Fitting a nanobody to a KaiB domain protein

This site on a bacterial KaiB domain protein mixes greasy and polar chemistry at close quarters. A binder has to cover hydrophobic side chains on a helix and a neighbouring strand while finding partners for the amides and arginines among them.

The target sequence: MSNYLLRLYITGNSLNSQRAIANLLKLCREELNNKYQVEIIDVLEEPARAEREKILVTPTLIKQLPPPLQRIIGDLSNRENVICGLDLIDQ

The starting nanobody: QVQLQESGGGLVQAGGSLRLSCAASGSLFSMPLLGWYRQAPGKQRELVAVIAGDVTYYADSVKGRFTISRDNAKNTVYLQMDSLRPEDTAVYYCNAFEDTDGGNKYWGQGTQVTVSS

In silico complex, binder last:
């Protein structure tokens, strides 16, 4: 199975940020087994990083690996959109 | 409603250890996200560590030194802090997120951690 590299961009400790974190970590536990690496980036702490990655709105989830790069905007509450949008369906 | 109460803060020498506890008045078992944040004077409250089910995440600044855990039977979340540094000095807040009715955040009152050089 592929190793996933997932980066979640958030803004502070807002409800949307905490919901996105909760949804992401639950999805990783339930769908990705032990084959993932997660990084959570607060744009208030790392604005240059958010600008370099062209983060216009938070929360934004980026699947950096495996290629291709894919993005999902929002709190990740629609699990099927996240799974399909990042090609997380295991064969 | 869930009420959170932190304990275990205090004054400690650099290189020392502390264990923070967060006791909850309601069940933490069903909450999607539990964690610790900290706020130093003049800075924004920042994420330190979170736990969702069995999955943990740590800020880079504490990775390898801090460990978050929970004991569902005792309805308590812990933060073990080792190899403490002066820059770890802050008020530490326990946090829980509940996704009922569009989401609720619960914060404790905070516990002061002071690391002297």
């Amino acid at each position: 199975m592929s190793n996933y590299l997932l980066r979640l961009y958030i803004t502070g400790n807002s409800l949307n940020s905490q919901r996105a974190i909760a949804n992401l970590l639950k999805l990783c536990r339930e769908e990705l087994n032990n084959k993932y690496q997660v990084e959570i980036i607060d744009v208030l702490e790392e604005p240059a990083r958010a600008e370099r990655e062209k983060i216009l709105v938070t929360p934004t989830l980026i699947k950096q690996l495996p290629p291709p790069l894919q993005r999902i905007i929002g709190d990740l509450s629609n699990r099927e959109n996240v799974i399909c949008g990042l090609d997380l369906i295991d064969q | 409603q869930v009420q959170l109460q932190e304990s275990g803060g205090g004054l400690v020498q650099a290189g020392g250890s502390l264990r923070l506890s967060c006791a909850a008045s309601g069940s933490l078992f069903s909450m999607p996200l539990l964690g610790w944040y900290r706020q130093a004077p003049g800075k924004q409250r920042e994420l330190v560590a979170v736990i969702a089910g069995d999955v943990t995440y740590y800020a880079d600044s504490v990775k390898g030194r801090f460990t978050i855990s929970r004991d569902n039977a005792k309805n308590t979340v812990y933060l073990q802090m080792d190899s403490l540094r002066p820059e770890d000095t802050a008020v530490y807040y326990c946090n829980a997120f509940e996704d009922t009715d569009g989401g609720n955040k619960y914060w404790g009152q905070g516990t002061q951690v002071t690391v002297s050089s």

Residues are numbered sequentially along each chain, without an antibody scheme. Every structure and binding outcome here comes from prediction, not experiment. Each mutant is built on, and compared with, the best design so far, called the template.

1. Q: Would Y57N bind the target less well than the template? A: Yes, it is predicted to bind less well. Y57, in CDR2, lies against V38, E39 and I40 on the target's strand and hydrogen-bonds to the I40 backbone. With asparagine, no reliable pose emerges, perhaps because a short amide cannot cover the same surface.

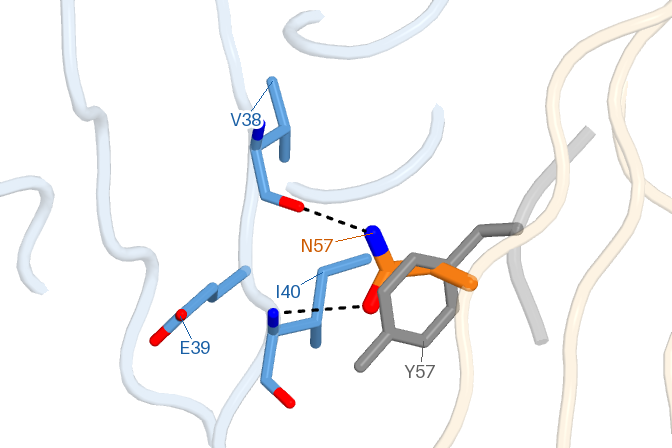
Y57N beside target V38, E39 and I40, with the old side chain gray, the new one orange and target residues blue. The close-ups each come from a single predicted structure, whose polar contacts are dashed; only those that persist from model to model count as bonds in the text.

2. Q: Suppose we swap in F97L. Is that an upgrade? A: Yes, a predicted upgrade. In CDR3, F97 contacts target L15, Q18, R19 and A22, while leucine keeps only Q18 and R19. Binder T100 picks up target N23, but the hydrogen bonds from binder Y37 to Q18 and from the G102 backbone to R19 disappear, as does K105's contact with Q18. These contacts do not readily explain the gain. F97L joins the template.

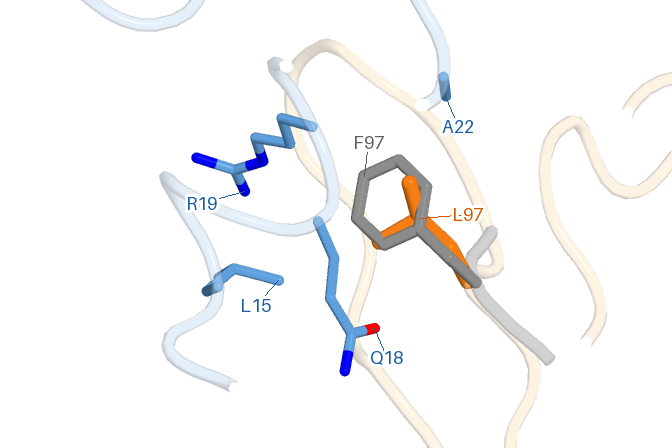
F97L with target L15, Q18, R19 and A22.

3. Q: Is L97D a neutral change for binding? A: No, it is computed to be highly detrimental. Leucine rests against target Q18 and R19, whereas the aspartate mutant has no dependable placement. An acid near arginine sounds attractive, but this position probably needs nonpolar surface against the helix.

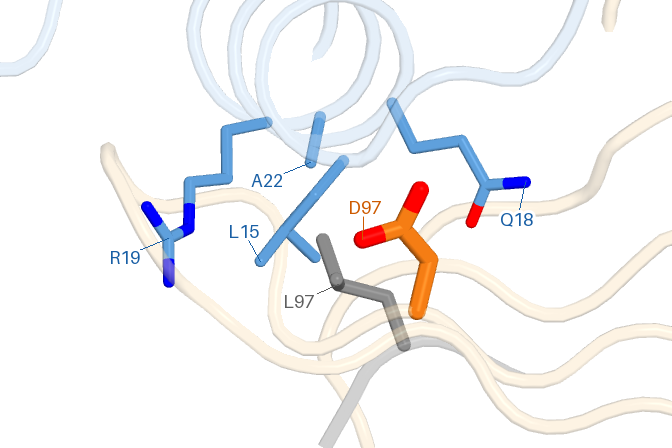
L97D, overlaid on the earlier pose, with target L15, Q18, R19 and A22.

4. Q: Does Y57V/L97F/D101L bind less well than the template? A: Yes, far less well in the prediction. It shrinks the tyrosine on the target's strand, restores the ring at binder position 97 and removes a CDR3 acid that grazes target R19. The pose becomes uncertain. Losing Y57 is a plausible cause, though the substitutions cannot be separated.

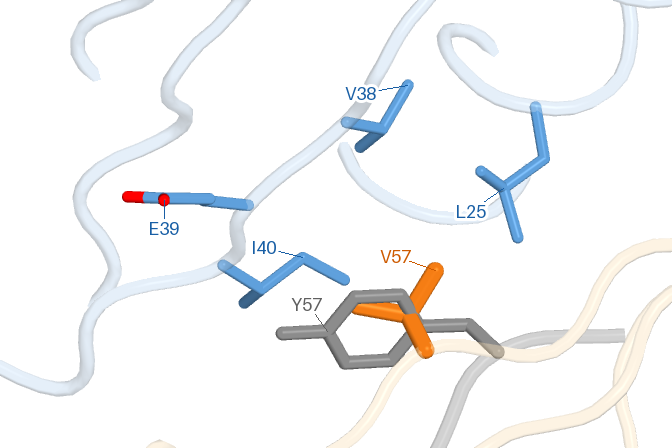
Y57V with target L25, V38, E39 and I40.

5. Q: How does V55R/Y57L/K105R compare with the template in affinity? A: It is predicted to fall far short, with no trustworthy pose. In the template, CDR2's V55 sits against target L25 and R29, and CDR3's K105 touches target L15 and hydrogen-bonds to the N13 backbone. An arginine facing R29 may be repelled, but Y57 and K105 change too, so the blame is unassigned.

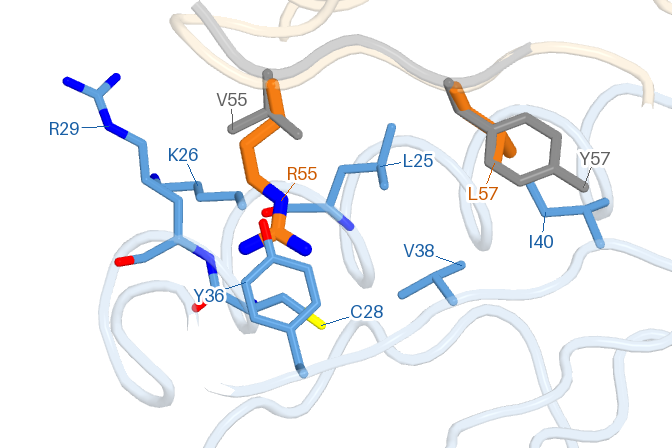
Y57L and V55R, overlaid on the earlier pose, with target L25, K26, C28, R29, Y36, V38 and I40.

6. Q: Would L97E/D99T/K105Q bind less well than the template? A: Yes, much less well by prediction, and its placement is unresolved. These CDR3 substitutions put a charge where leucine meets target Q18 and R19, remove an acid at the fringe of R19, and neutralize the lysine by target N13. The glutamate echoes L97D, but no substitution is isolated here.

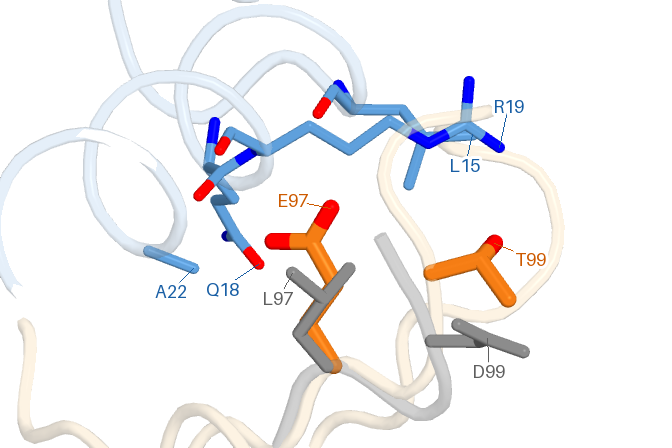
L97E and D99T, overlaid on the earlier pose, with target L15, Q18, R19 and A22.

7. Q: Suppose we try N95L. Would binding improve? A: No, it is a predicted downgrade. N95, at the base of CDR3, hydrogen-bonds to target Q18. Leucine still touches Q18 but cannot make that bond, which suggests the target's amide wants a polar partner here. Binder D54 also loses its packing against target R29.

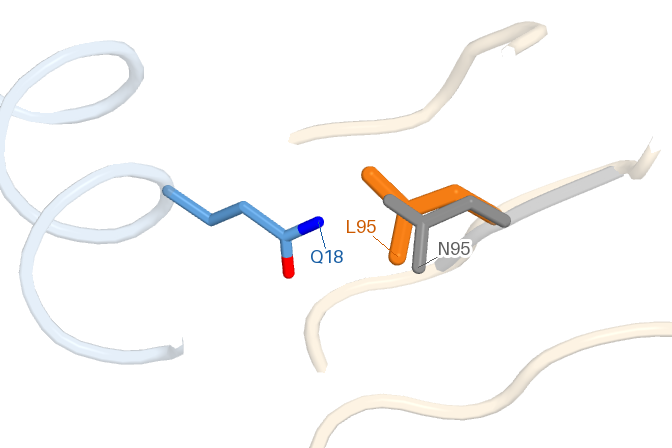
N95L with target Q18.

8. Q: Is Y57D neutral for binding? A: No, it is predicted to be very harmful. The tyrosine's contacts with target V38, E39 and I40 give way to an unsettled pose. Aspartate lacks the ring and brings negative charge near E39, which may be why it fares worse than asparagine.

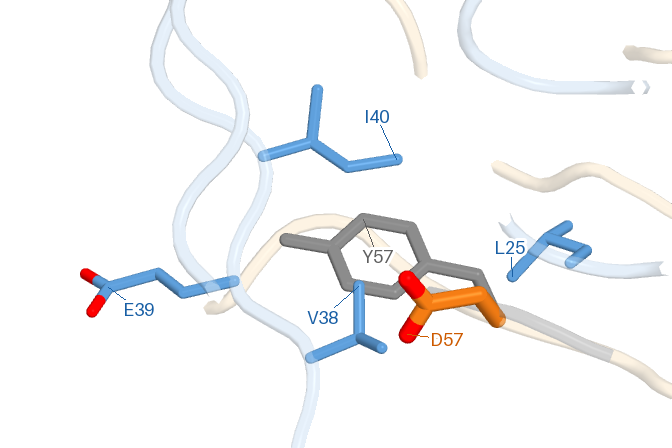
Y57D, overlaid on the earlier pose, with target L25, V38, E39 and I40.

9. Q: Does G102D bind less well than the template? A: Yes, its computed binding is weaker. This CDR3 glycine only brushes target R19, and aspartate yields no convincing pose in which to pair with it. The loop may depend on backbone shapes that glycine adopts most easily.

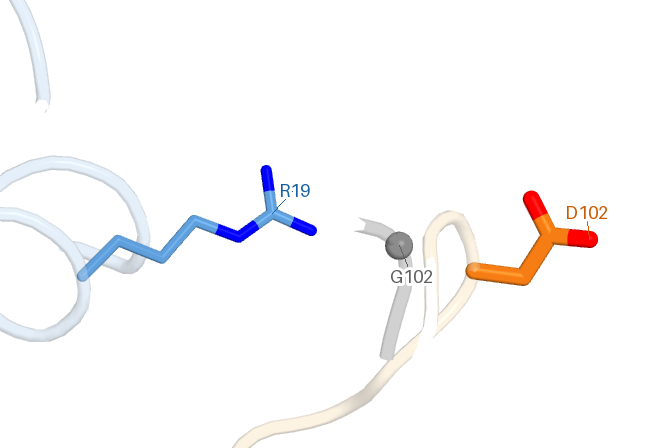
G102D with target R19.

10. Q: How does D54N measure up to the template? A: It falls well short in predicted affinity. D54, in CDR2, lies against target R29 and forms a salt bridge with it. Asparagine is nearly the same shape, yet the mutant cannot be placed reliably, pointing to the negative charge as what matters.

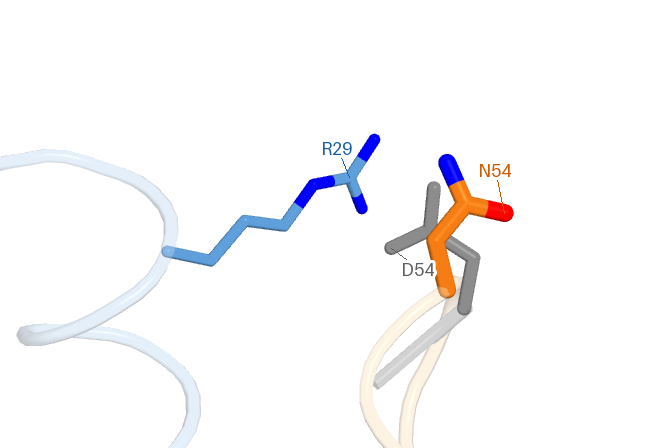
D54N, overlaid on the earlier pose, with target R29.

11. Q: Would K105W bind less well than the template? A: Yes, the predicted loss is large. Lysine reaches past target L15 and bonds to the N13 backbone, while tryptophan leaves the pose in doubt. Its broad, rigid rings may fit this spot poorly.

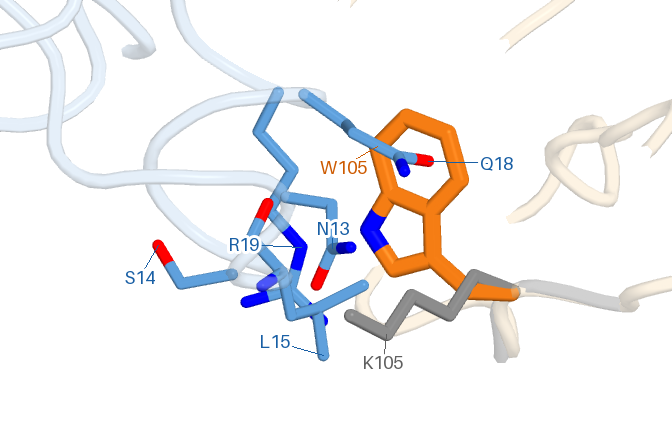
K105W, overlaid on the earlier pose, with target N13, S14, L15, Q18 and R19.

12. Q: Suppose L97N goes in. Is that an upgrade? A: No, a steep predicted downgrade. No credible pose replaces leucine's fit against target Q18 and R19. Asparagine is uncharged and about leucine's size, so polarity itself seems to be the trouble.

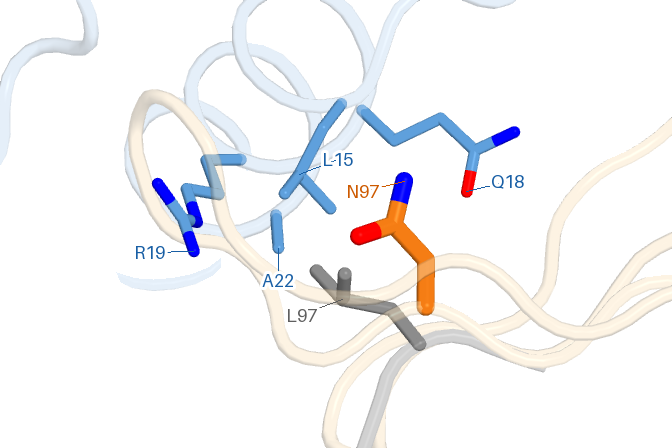
L97N, overlaid on the earlier pose, with target L15, Q18, R19 and A22.

13. Q: Is K105Y a neutral change? A: No, it is modelled as detrimental. The mutant keeps the hydrogen bond to the target's N13 backbone and the L15 contact, and adds S14, while binder D54 loses packing against target R29. The local contacts don't explain the drop, although both aromatics tried here fare poorly.

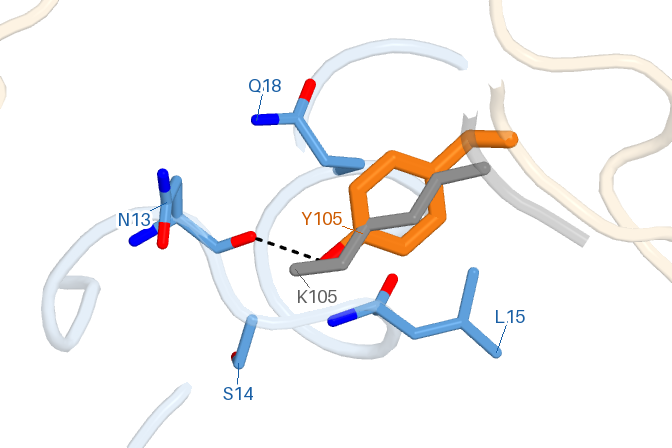
K105Y with target N13, S14, L15 and Q18.

14. Q: Does K105Q bind less well than the template? A: No, it is predicted to bind better. Glutamine preserves the contacts with target N13 and L15 and adds a hydrogen bond to Q18, and binder Y37 regains its own bond to Q18. A slender amide that both donates and accepts appears to suit this polar cluster. The losses in mutant 6 therefore probably involved its other substitutions. K105Q is carried forward.

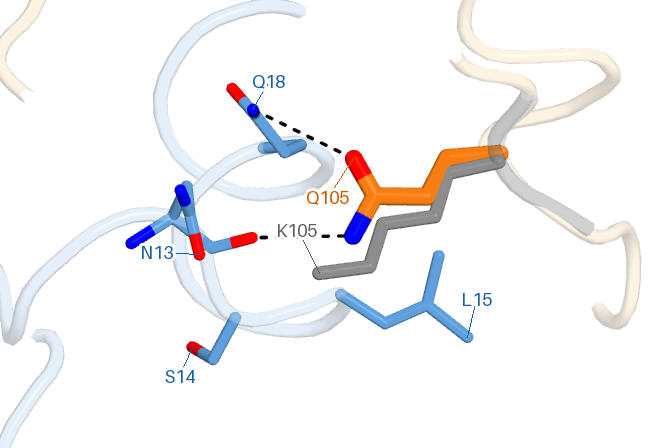
K105Q with target N13, S14, L15 and Q18.

15. Q: How does P32D compare with the template? A: It matches it closely in predicted affinity. Proline and aspartate alike only skim target A22 from CDR1. Elsewhere, binder Y57 reaches target L25, and binder T100 gains packing and a backbone hydrogen bond with R19, without net benefit. The template keeps proline.

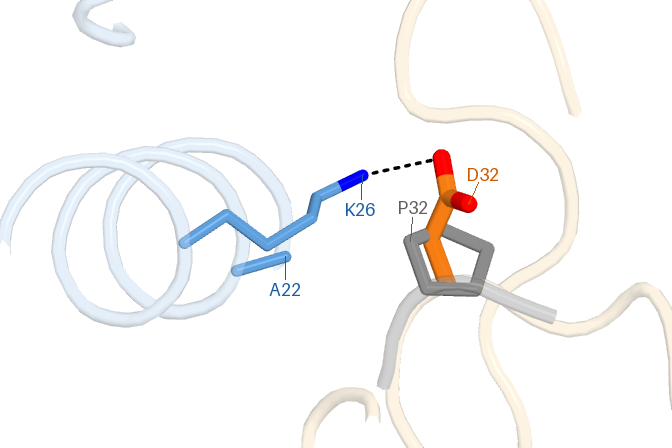
P32D with target A22 and K26.

16. Q: Would F29S bind less well than the template? A: No, it is expected to bind better. Neither phenylalanine nor serine at this CDR1 position makes lasting contact with the target, so the interface offers no explanation. An indirect effect on the loop is possible. F29S enters the template.

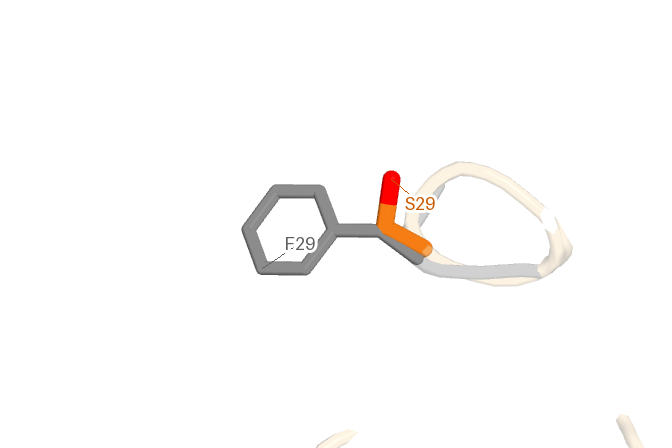
F29S, with no target residue close enough to draw.

17. Q: Suppose we introduce T100D. Would that be an upgrade? A: No, a computed downgrade. In CDR3, threonine rests against target N23. Aspartate gives that up and only grazes R19, so the added charge seems to earn too little in return.

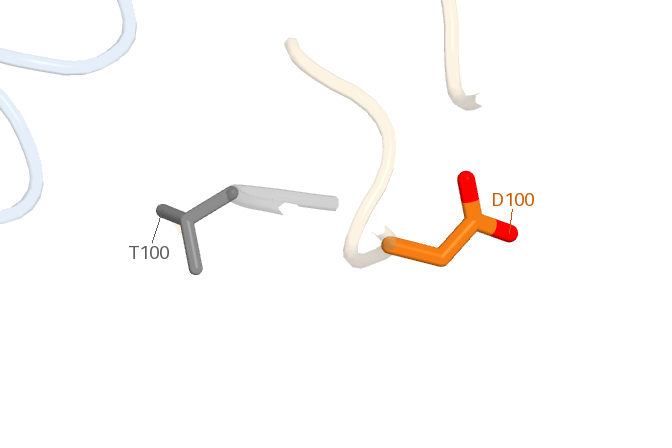
T100D, with the old binder overlaid on the new pose and no target residue close enough to draw.

18. Q: Is P32D/L97F/N104H neutral for binding? A: No, it is predicted to be beneficial. Phenylalanine adds target L15 to the Q18 and R19 contacts, while binder positions 32 and 104 remain peripheral, skimming A22 and L15 respectively. Binder D99 now lies against R19 and forms a salt bridge, and Y57 reaches target L25. Binder T100 loses N23, and the G103 backbone loses its bond to R19. P32D was neutral alone and leucine earlier beat phenylalanine, so credit belongs to the combination in this background. All three are kept.

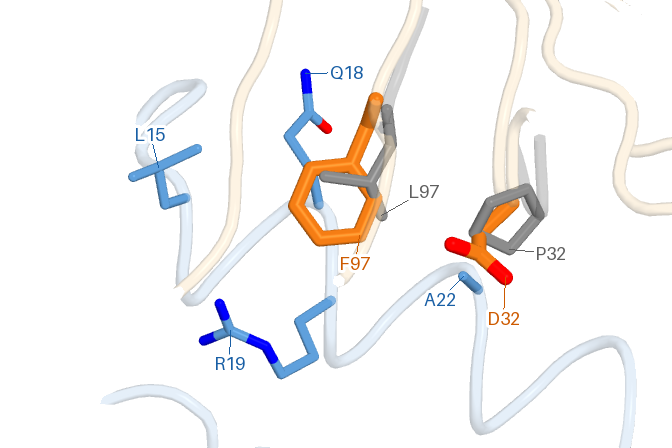
L97F and P32D with target L15, Q18, R19 and A22.

This last mutant is the best design overall, with a confidently modelled interface and far better predicted binding than the start. It carries F29S/P32D/N104H/K105Q, with position 97 back at its original phenylalanine.

The final sequence: QVQLQESGGGLVQAGGSLRLSCAASGSLSSMDLLGWYRQAPGKQRELVAVIAGDVTYYADSVKGRFTISRDNAKNTVYLQMDSLRPEDTAVYYCNAFEDTDGGHQYWGQGTQVTVSS

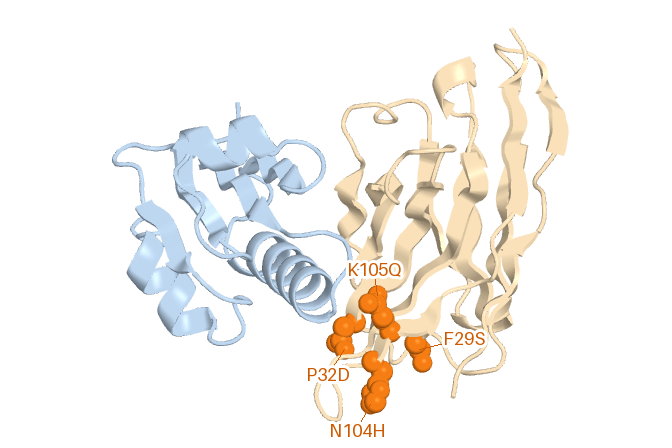
The final complex, with the target pale blue, the binder pale orange and side chains that differ from the start as orange spheres.

What does this target want from a binder? The predictions favor tyrosine at binder position 57, covering the target's strand and bonding to the I40 backbone, and a hydrophobic residue at 97, leucine or phenylalanine depending on context. They favor an acid at 54 for target R29, and amides at 95 and 105 that join binder Y37 in bonding to target Q18. In the final model, binder D99 and the G102 backbone hold target R19, while binder L33, A52 and V55 cover the helix around I21, A22 and L25, though none of L33, A52, V55 or D99 is changed alone.

The predictions argue against small replacements for binder Y57, polar residues at 97, aromatics at 105, and removing either the charge at 54 or the hydrogen bond at 95. They also discourage aspartate at 100 or 102: a nearby arginine on the target is not enough to make an added acid useful.